Researcher: The target is a ribosomal protein S18 acetylase RimI-like enzyme from Halobacteroidaceae: MEIKIETAGVEDSDLVYQITKQAFQDYLGPAFSSLVPALQESKIDVKEDIKNKEVLIAYVDGMAAGSVRFYSINEKEYHLGRLGVLNKFAGKNIGKKLIKEVEKRVKASGGQEITLISAYQKKKLLHFYQRLGYEIEEIREDEDYTRVELKKQL

The starting minibinder has 89 residues: MSAAFRLLKALERAKEQREAVRLLRILARFLEAEIRKTKSPRTKRKLESIIRRIEELIEAYERGEVGAEEFWERYSSIVRAAGPYLAEL

Predicted complex (target, then binder):
Amino acid sequence: MEIKIETAGVEDSDLVYQITKQAFQDYLGPAFSSLVPALQESKIDVKEDIKNKEVLIAYVDGMAAGSVRFYSINEKEYHLGRLGVLNKFAGKNIGKKLIKEVEKRVKASGGQEITLISAYQKKKLLHFYQRLGYEIEEIREDEDYTRVELKKQL
Amino acid sequence: MSAAFRLLKALERAKEQREAVRLLRILARFLEAEIRKTKSPRTKRKLESIIRRIEELIEAYERGEVGAEEFWERYSSIVRAAGPYLAEL
Repeated sequence: MEIKIETAGVEDSDLVYQITKQAFQDYLGPAFSSLVPALQESKIDVKEDIKNKEVLIAYVDGMAAGSVRFYSINEKEYHLGRLGVLNKFAGKNIGKKLIKEVEKRVKASGGQEITLISAYQKKKLLHFYQRLGYEIEEIREDEDYTRVELKKQL
Repeated sequence: MSAAFRLLKALERAKEQREAVRLLRILARFLEAEIRKTKSPRTKRKLESIIRRIEELIEAYERGEVGAEEFWERYSSIVRAAGPYLAEL
């Protein structure tokens, strides 16, 4: 099994769109699916992200398995979002490899900190980030769902 | 589509300075509400900084003190900084 992580170009926009839709399909359950931006973005929105942000795709033996997006807020701070791994490839550490590659690229660009926002109710995902050194910065209780902001110093 | 996500997409797609300024005023009000919700001094300082940058850019625009290239550079920087608070998972 060979895992390769590549930078997405605009020619990959349909692929990134499909990975995102499939990976986020059950993120908050059916009651809250209309509140998940990853499920509401269009193919054009994804192409714009590829042009304006950094988007990575993980391949397992040549098959697309997951993606992630990140961008600079300023010279020191980066934001990570849209981490998604297809269910078929669960349990193969694809998410960890994607996060580690983001961290490597952020360090190479002079970045010192990565933030992300997740749903507090996704406890296994929260523990996943914590095992990778991300710490809870804030828990925000809103009318729809509780959000958690996580941060890691690199 | 949530109102915050719609605002982000509108901000990213603005092509005229007048529309961008209108959207920045909406963003500032959204961020002011977020400041009242947060318990994190770090987050409060970040949101306050973004709001200040919005106000300064709008003022420069209204006084004719910013050229188009500088306007869009500052605008883009503001939108990137605000993005995490608009584009939740």

Where does it sit?

Modeller: Its first helix lies against target Pro37, Gln40 and Glu41 and the acidic patch of Asp45, Glu48 and Asp49. Its fourth helix crosses the target's strands, and its tail reaches target Tyr27, Ile117 and Arg147. Every structure and outcome here reflects a computed prediction rather than a laboratory measurement.

Researcher: What does Glu34Gln/Tyr85Leu do, in helices 2 and 4?

Modeller: It is predicted to weaken binding greatly. Both original residues only graze target Arg140, with Tyr85 also near target Glu149. The variant has no reliable pose, and those faint contacts don't explain why.

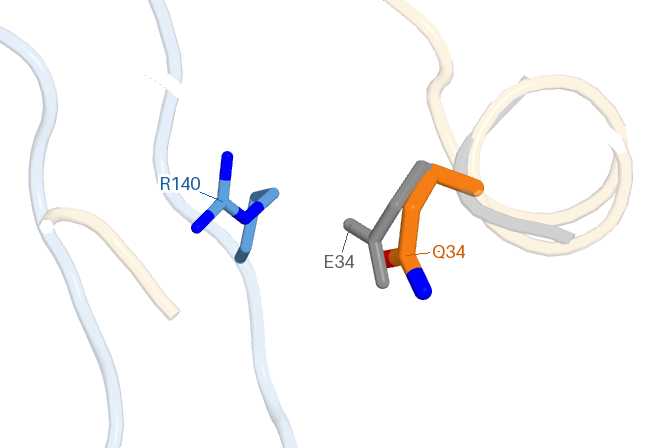
Glu34Gln overlaid on the earlier pose near target Arg140, with the old side chain gray, the new one orange and target residues blue. These views use one predicted model apiece and draw its polar contacts as dashes; some don't hold up in repeat predictions, and the text doesn't count them.

Researcher: And Glu88Asp, in the tail?

Modeller: This edit is predicted to strengthen binding and is kept. The shorter acid retains its salt bridge to target Arg147, loses the one to Arg140 and gains a hydrogen bond to Tyr145. It also escapes the like charge of target Asp142, while neighbouring binder residues gain contacts, suggesting a better seated tail.

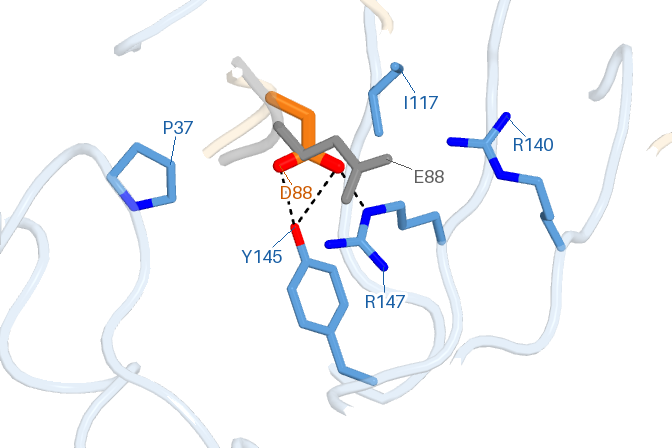
Glu88Asp with target Ile117, Arg140, Tyr145 and Arg147.

Researcher: What about Asp88Gln/Leu89His on that design?

Modeller: Predicted binding weakens. Neutral Gln88 loses the salt bridge, and His89 gives up leucine's contacts with target Tyr27 and Ser118 and its backbone hydrogen bond to Ala38. Either edit could be responsible.

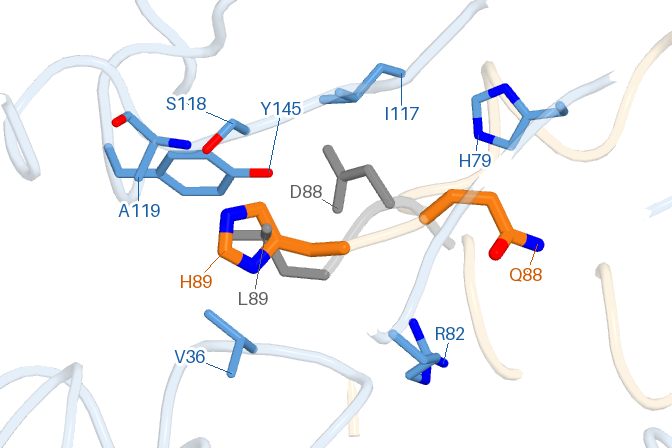
Asp88Gln/Leu89His with target Val36, Arg82, Ile117 and Tyr145.

Researcher: How does Pro84Tyr fare, in helix 4?

Modeller: It is predicted to weaken binding sharply. Proline rests on target His79; tyrosine also reaches Thr115, Leu116, Ile117 and Glu149. Binder Lys9, however, loses its salt bridge to target Asp45, so the added bulk may shift the binder.

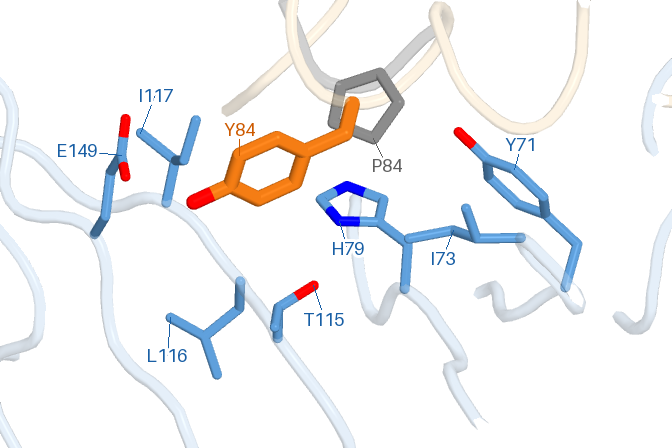
Pro84Tyr with target His79, Thr115, Ile117 and Glu149.

Researcher: And Gln17Pro/Pro84Lys/Asp88Ala?

Modeller: Much weaker binding is predicted, with no dependable pose. Ala88 cannot bridge to target Arg147, lysine replaces the ring against target His79, and proline could disturb helix 2, although Gln17 has no steady target contact. These effects cannot be separated.

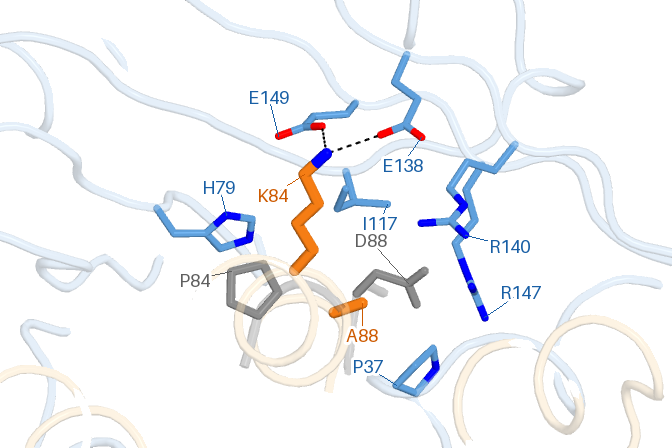
Pro84Lys and Asp88Ala with target His79, Ile117 and Arg147.

Researcher: What of Phe5Trp/Arg13Lys/Asp88Glu, in helix 1 and the tail?

Modeller: Together they are predicted to weaken binding. Trp5 keeps phenylalanine's partners, but Lys13 loses arginine's salt bridges to target Asp45 and Glu48, and Glu88 leaves target Ile117. Conserving charge need not conserve contacts.

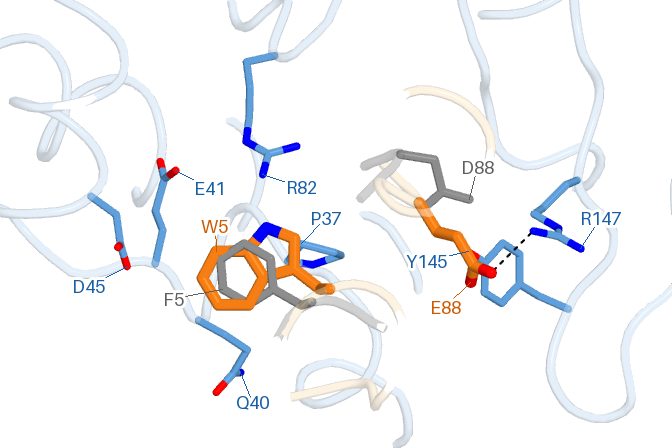
Phe5Trp and Asp88Glu with target Pro37, Gln40, Tyr145 and Arg147.

Researcher: What happens with Leu89Gly alone?

Modeller: Binding is predicted to weaken. Leucine nestles against target Tyr27, Val36, Ser118 and Tyr145, whereas glycine offers only a backbone hydrogen bond to Arg82. Lost packing and a floppier tail are likely causes.

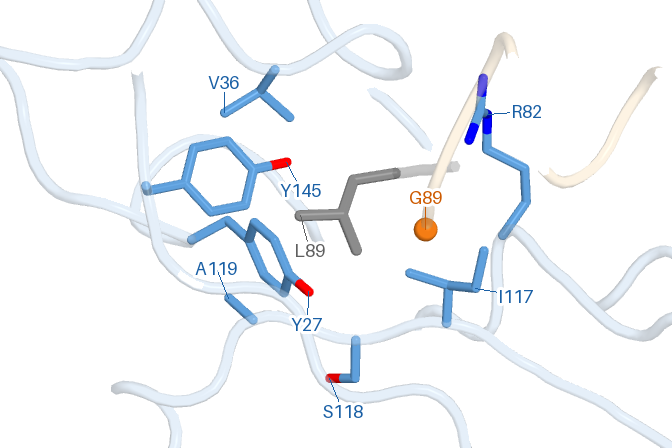
Leu89Gly with target Tyr27, Val36, Arg82 and Tyr145.

Researcher: And Met1Gln/Phe5Asp/Pro84Ser?

Modeller: This variant is predicted to weaken binding greatly and cannot be placed reliably. It replaces binder Met1 against target Gln40, Phe5 against target Pro37, Gln40 and Glu41, and Pro84 against target His79. An acid beside target Glu41 may be repelled, but no edit is isolated.

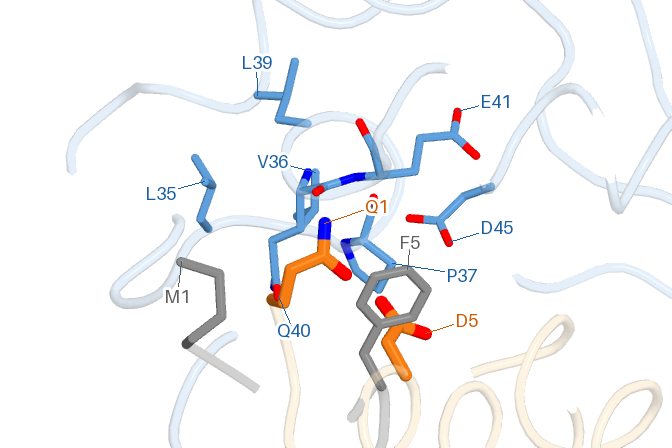
Met1Gln and Phe5Asp overlaid on the earlier pose, with target Pro37, Gln40 and Glu41.

Researcher: What does Lys46Phe do, in helix 3?

Modeller: It weakens predicted binding. A salt bridge to target Glu77 gives way to a ring that merely brushes Ile73 and Glu77, probably too little to compensate. Binder Leu89 also loses contact with target Tyr27.

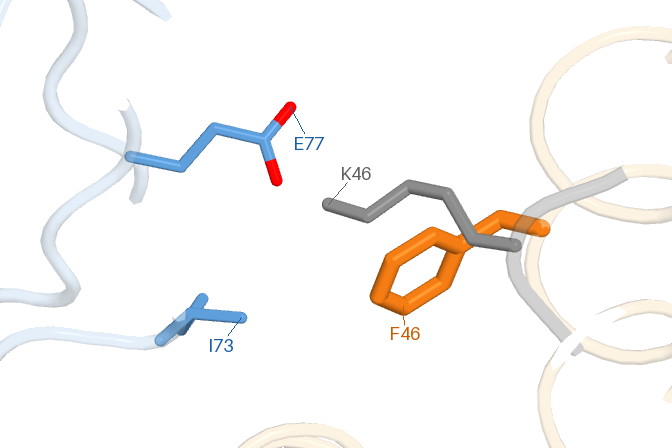
Lys46Phe with target Ile73 and Glu77.

Researcher: How about Met1Glu/Lys9Tyr, toward the amino terminus?

Modeller: The pair is predicted to weaken binding substantially. Glu1 hardly reaches target Gln40. Tyr9 still touches target Asp45 but cannot make lysine's salt bridges to Asp45 and Glu48, and binder Arg13 loses its bridge to the latter too. The acidic patch appears to prefer positive partners.

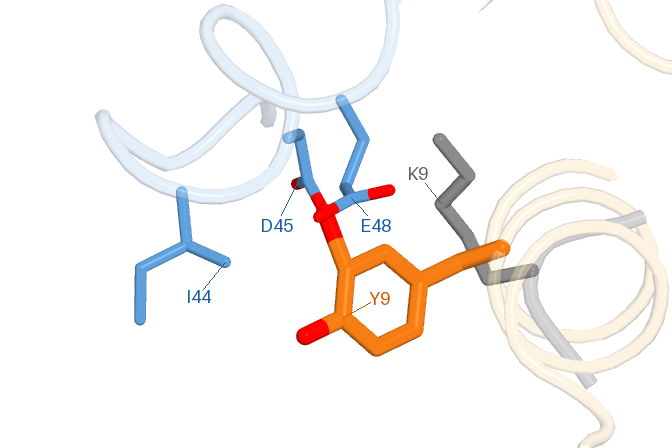
Lys9Tyr with target Ile44, Asp45 and Glu48.

Researcher: And Arg80Asn, in helix 4?

Modeller: Predicted binding is essentially unchanged, and Arg80 stays. Asparagine loses the hydrogen bonds to the target backbone at Asn52 and Ser72 but still lies against Tyr71, suggesting those bonds add little.

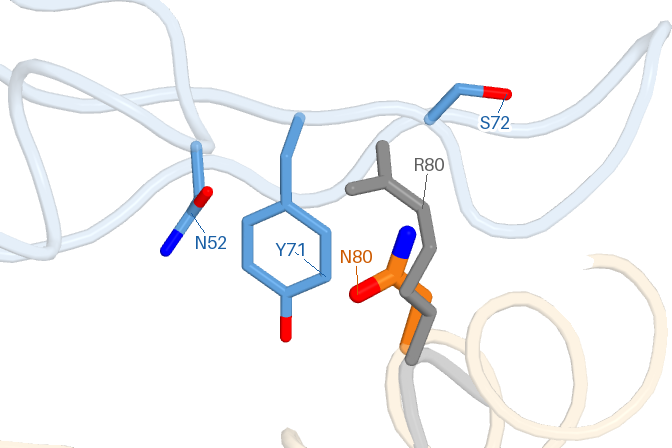
Arg80Asn with target Asn52, Tyr71 and Ser72.

Researcher: What about Gly83Trp, a turn further along?

Modeller: A large weakening of binding is predicted. Glycine only skims target Tyr71, while tryptophan presses against it and Lys53. Yet binder Phe5, Lys9 and Leu89 each lose an interaction, as though the large ring displaces the binder.

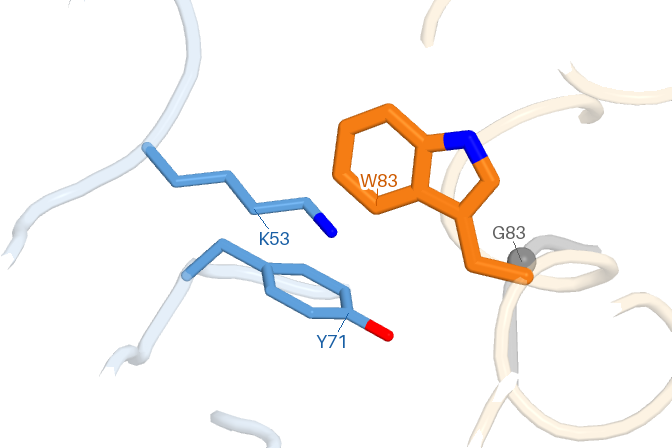
Gly83Trp with target Lys53 and Tyr71.

Researcher: And Asp88Met/Leu89Arg, in the tail?

Modeller: These edits are predicted to weaken binding severely. Met88 still touches target Ile117 and Arg147, but without aspartate's salt bridge or hydrogen bond. Arg89 makes only glancing contacts where leucine fits closely, perhaps repelled by target Arg82 and Arg147.

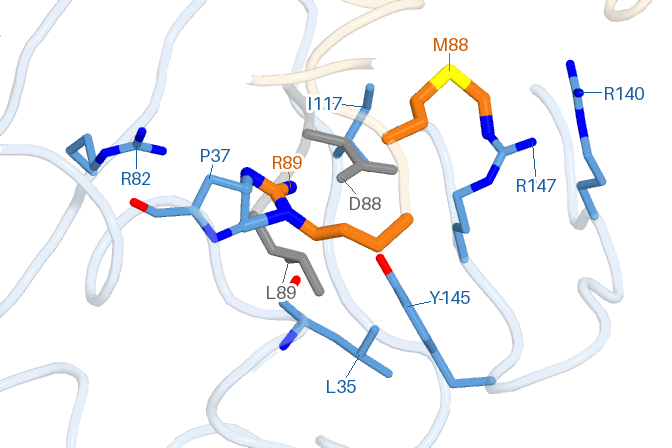
Asp88Met/Leu89Arg with target Arg82, Ile117 and Arg147, the old binder overlaid on the new pose.

Researcher: What does Thr38Ser/Leu89Pro do, in a loop and the tail?

Modeller: It is predicted to strengthen binding and becomes the best design so far. Ser38 preserves the hydrogen bond to target Glu138. Pro89 has fewer partners than leucine but keeps target Tyr27 and Tyr145, while target Arg82 gains a hydrogen bond with binder Ala87 and a salt bridge with binder Asp88. Proline's rigidity may organize the tail, though Ser38 could contribute.

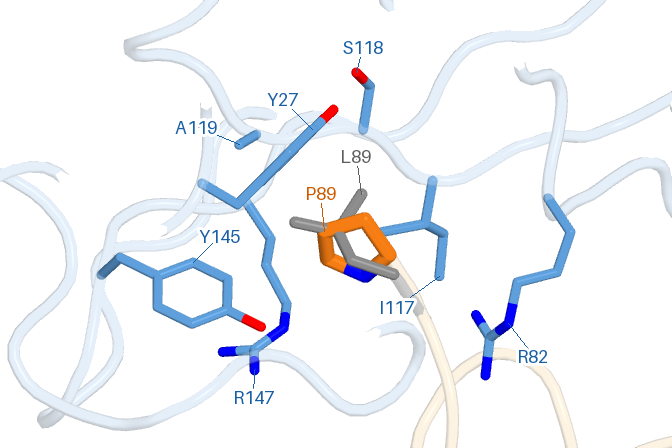
Leu89Pro with target Tyr27, Arg82 and Tyr145.

Researcher: And Phe5Tyr/Arg29Gly/Glu34Lys, in helices 1 and 2?

Modeller: Predicted binding strengthens, so all three carry forward. Tyr5 keeps phenylalanine's contacts, and position 29 has no steady partner before or after. Lys34 trades a salt bridge to target Arg140 for one to Glu143 and removes a like charge near Asp142. That may suit this acidic target loop, but the credit cannot be assigned.

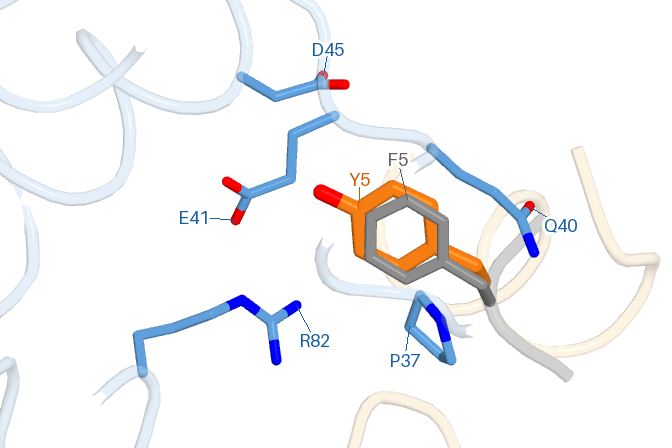
Phe5Tyr with target Pro37, Gln40 and Glu41.

Researcher: How does Arg42Lys/Pro89Leu fare, in helix 3 and the tail?

Modeller: It is predicted to weaken binding greatly. Lys42 keeps the salt bridge to target Glu137, and Leu89 regains target Val36 and Ser118. But hydrogen bonds from binder Ala87 to target Arg82 and binder Asp88 to target His79 disappear, as does binder Lys34's salt bridge. This again fits a role for proline without isolating it.

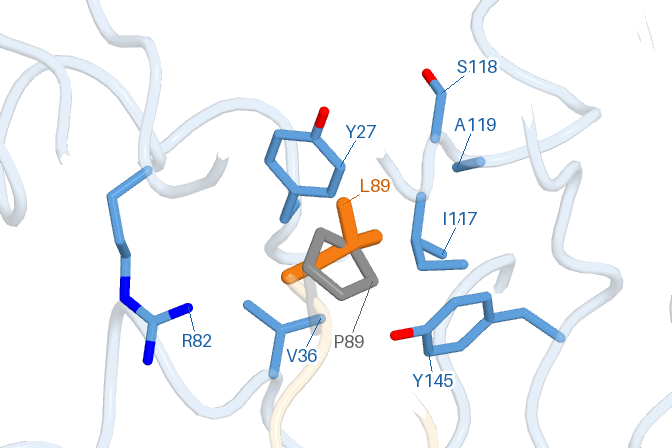
Pro89Leu with target Tyr27, Val36, Arg82 and Tyr145.

Researcher: And Glu12Ile, in helix 1?

Modeller: Binding is predicted to weaken steeply, leaving no trustworthy pose. Glu12 sits near the like charges of target Glu48 and Asp49, so its contacts don't explain the loss.

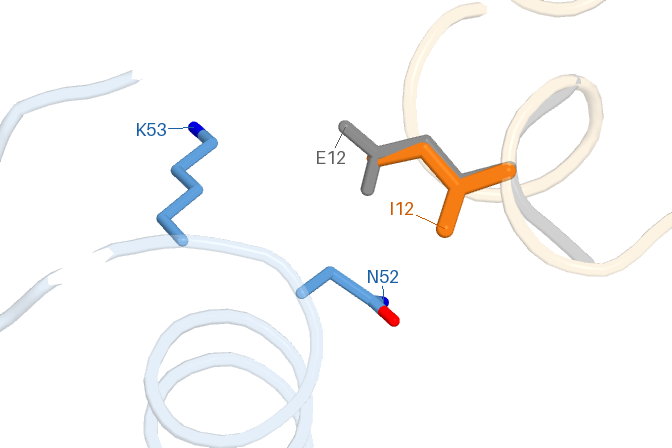
Glu12Ile overlaid on the earlier pose, with target Asn52 and Lys53.

Researcher: What about Tyr5Glu/Lys37Phe, in helices 1 and 2?

Modeller: This pair is predicted to weaken binding greatly, and its placement is uncertain. Lys37 scarcely contacts target Asp142, whereas Tyr5 covers target Pro37, Gln40 and Glu41. Swapping that ring for an acid seems the likelier cause, though unproven.

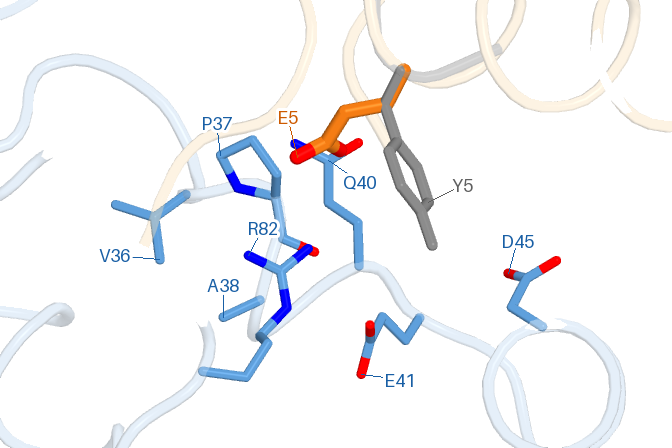
Tyr5Glu overlaid on the earlier pose, with target Pro37, Gln40 and Glu41.

Researcher: Which design is best overall?

Modeller: The one carrying Phe5Tyr/Arg29Gly/Glu34Lys/Thr38Ser/Glu88Asp/Leu89Pro. Its interface is confidently modelled, and it is predicted to bind far more strongly than the start: MSAAYRLLKALERAKEQREAVRLLRILAGFLEAKIRKSKSPRTKRKLESIIRRIEELIEAYERGEVGAEEFWERYSSIVRAAGPYLADP

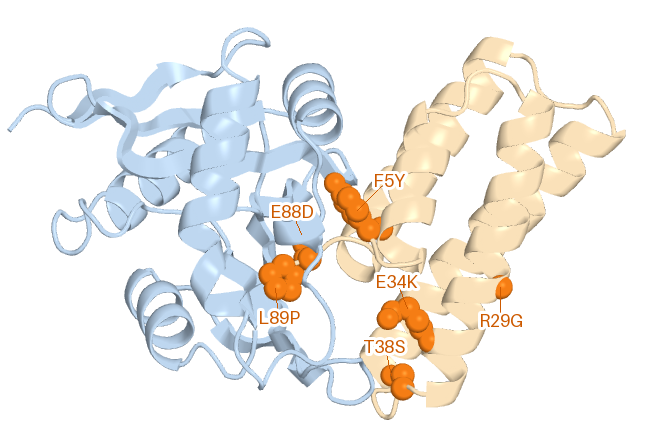
The final complex, with the target pale blue, the binder pale orange and side chains that differ from the start as orange spheres.

Researcher: What does this target want from a binder?

Modeller: The predictions favor a compact tail, with a short acid at binder position 88 beside target His79 and Arg82, and proline at 89 against target Tyr27 and Tyr145. Only aspartate's benefit is shown by a single edit. In helix 1, they favor phenylalanine or tyrosine at 5, with Lys9 and Arg13 facing the target's acidic patch. Binder Lys34 may help opposite target Glu143, and binder Glu12 and Lys46 are worth keeping, while position 80 tolerates asparagine.

They disfavor bulky aromatics at binder positions 83 and 84, even when these add contacts, and glycine at 89. Combined edits also argue, less directly, against an acid at 5, a neutral side chain at 88, and histidine or arginine at 89.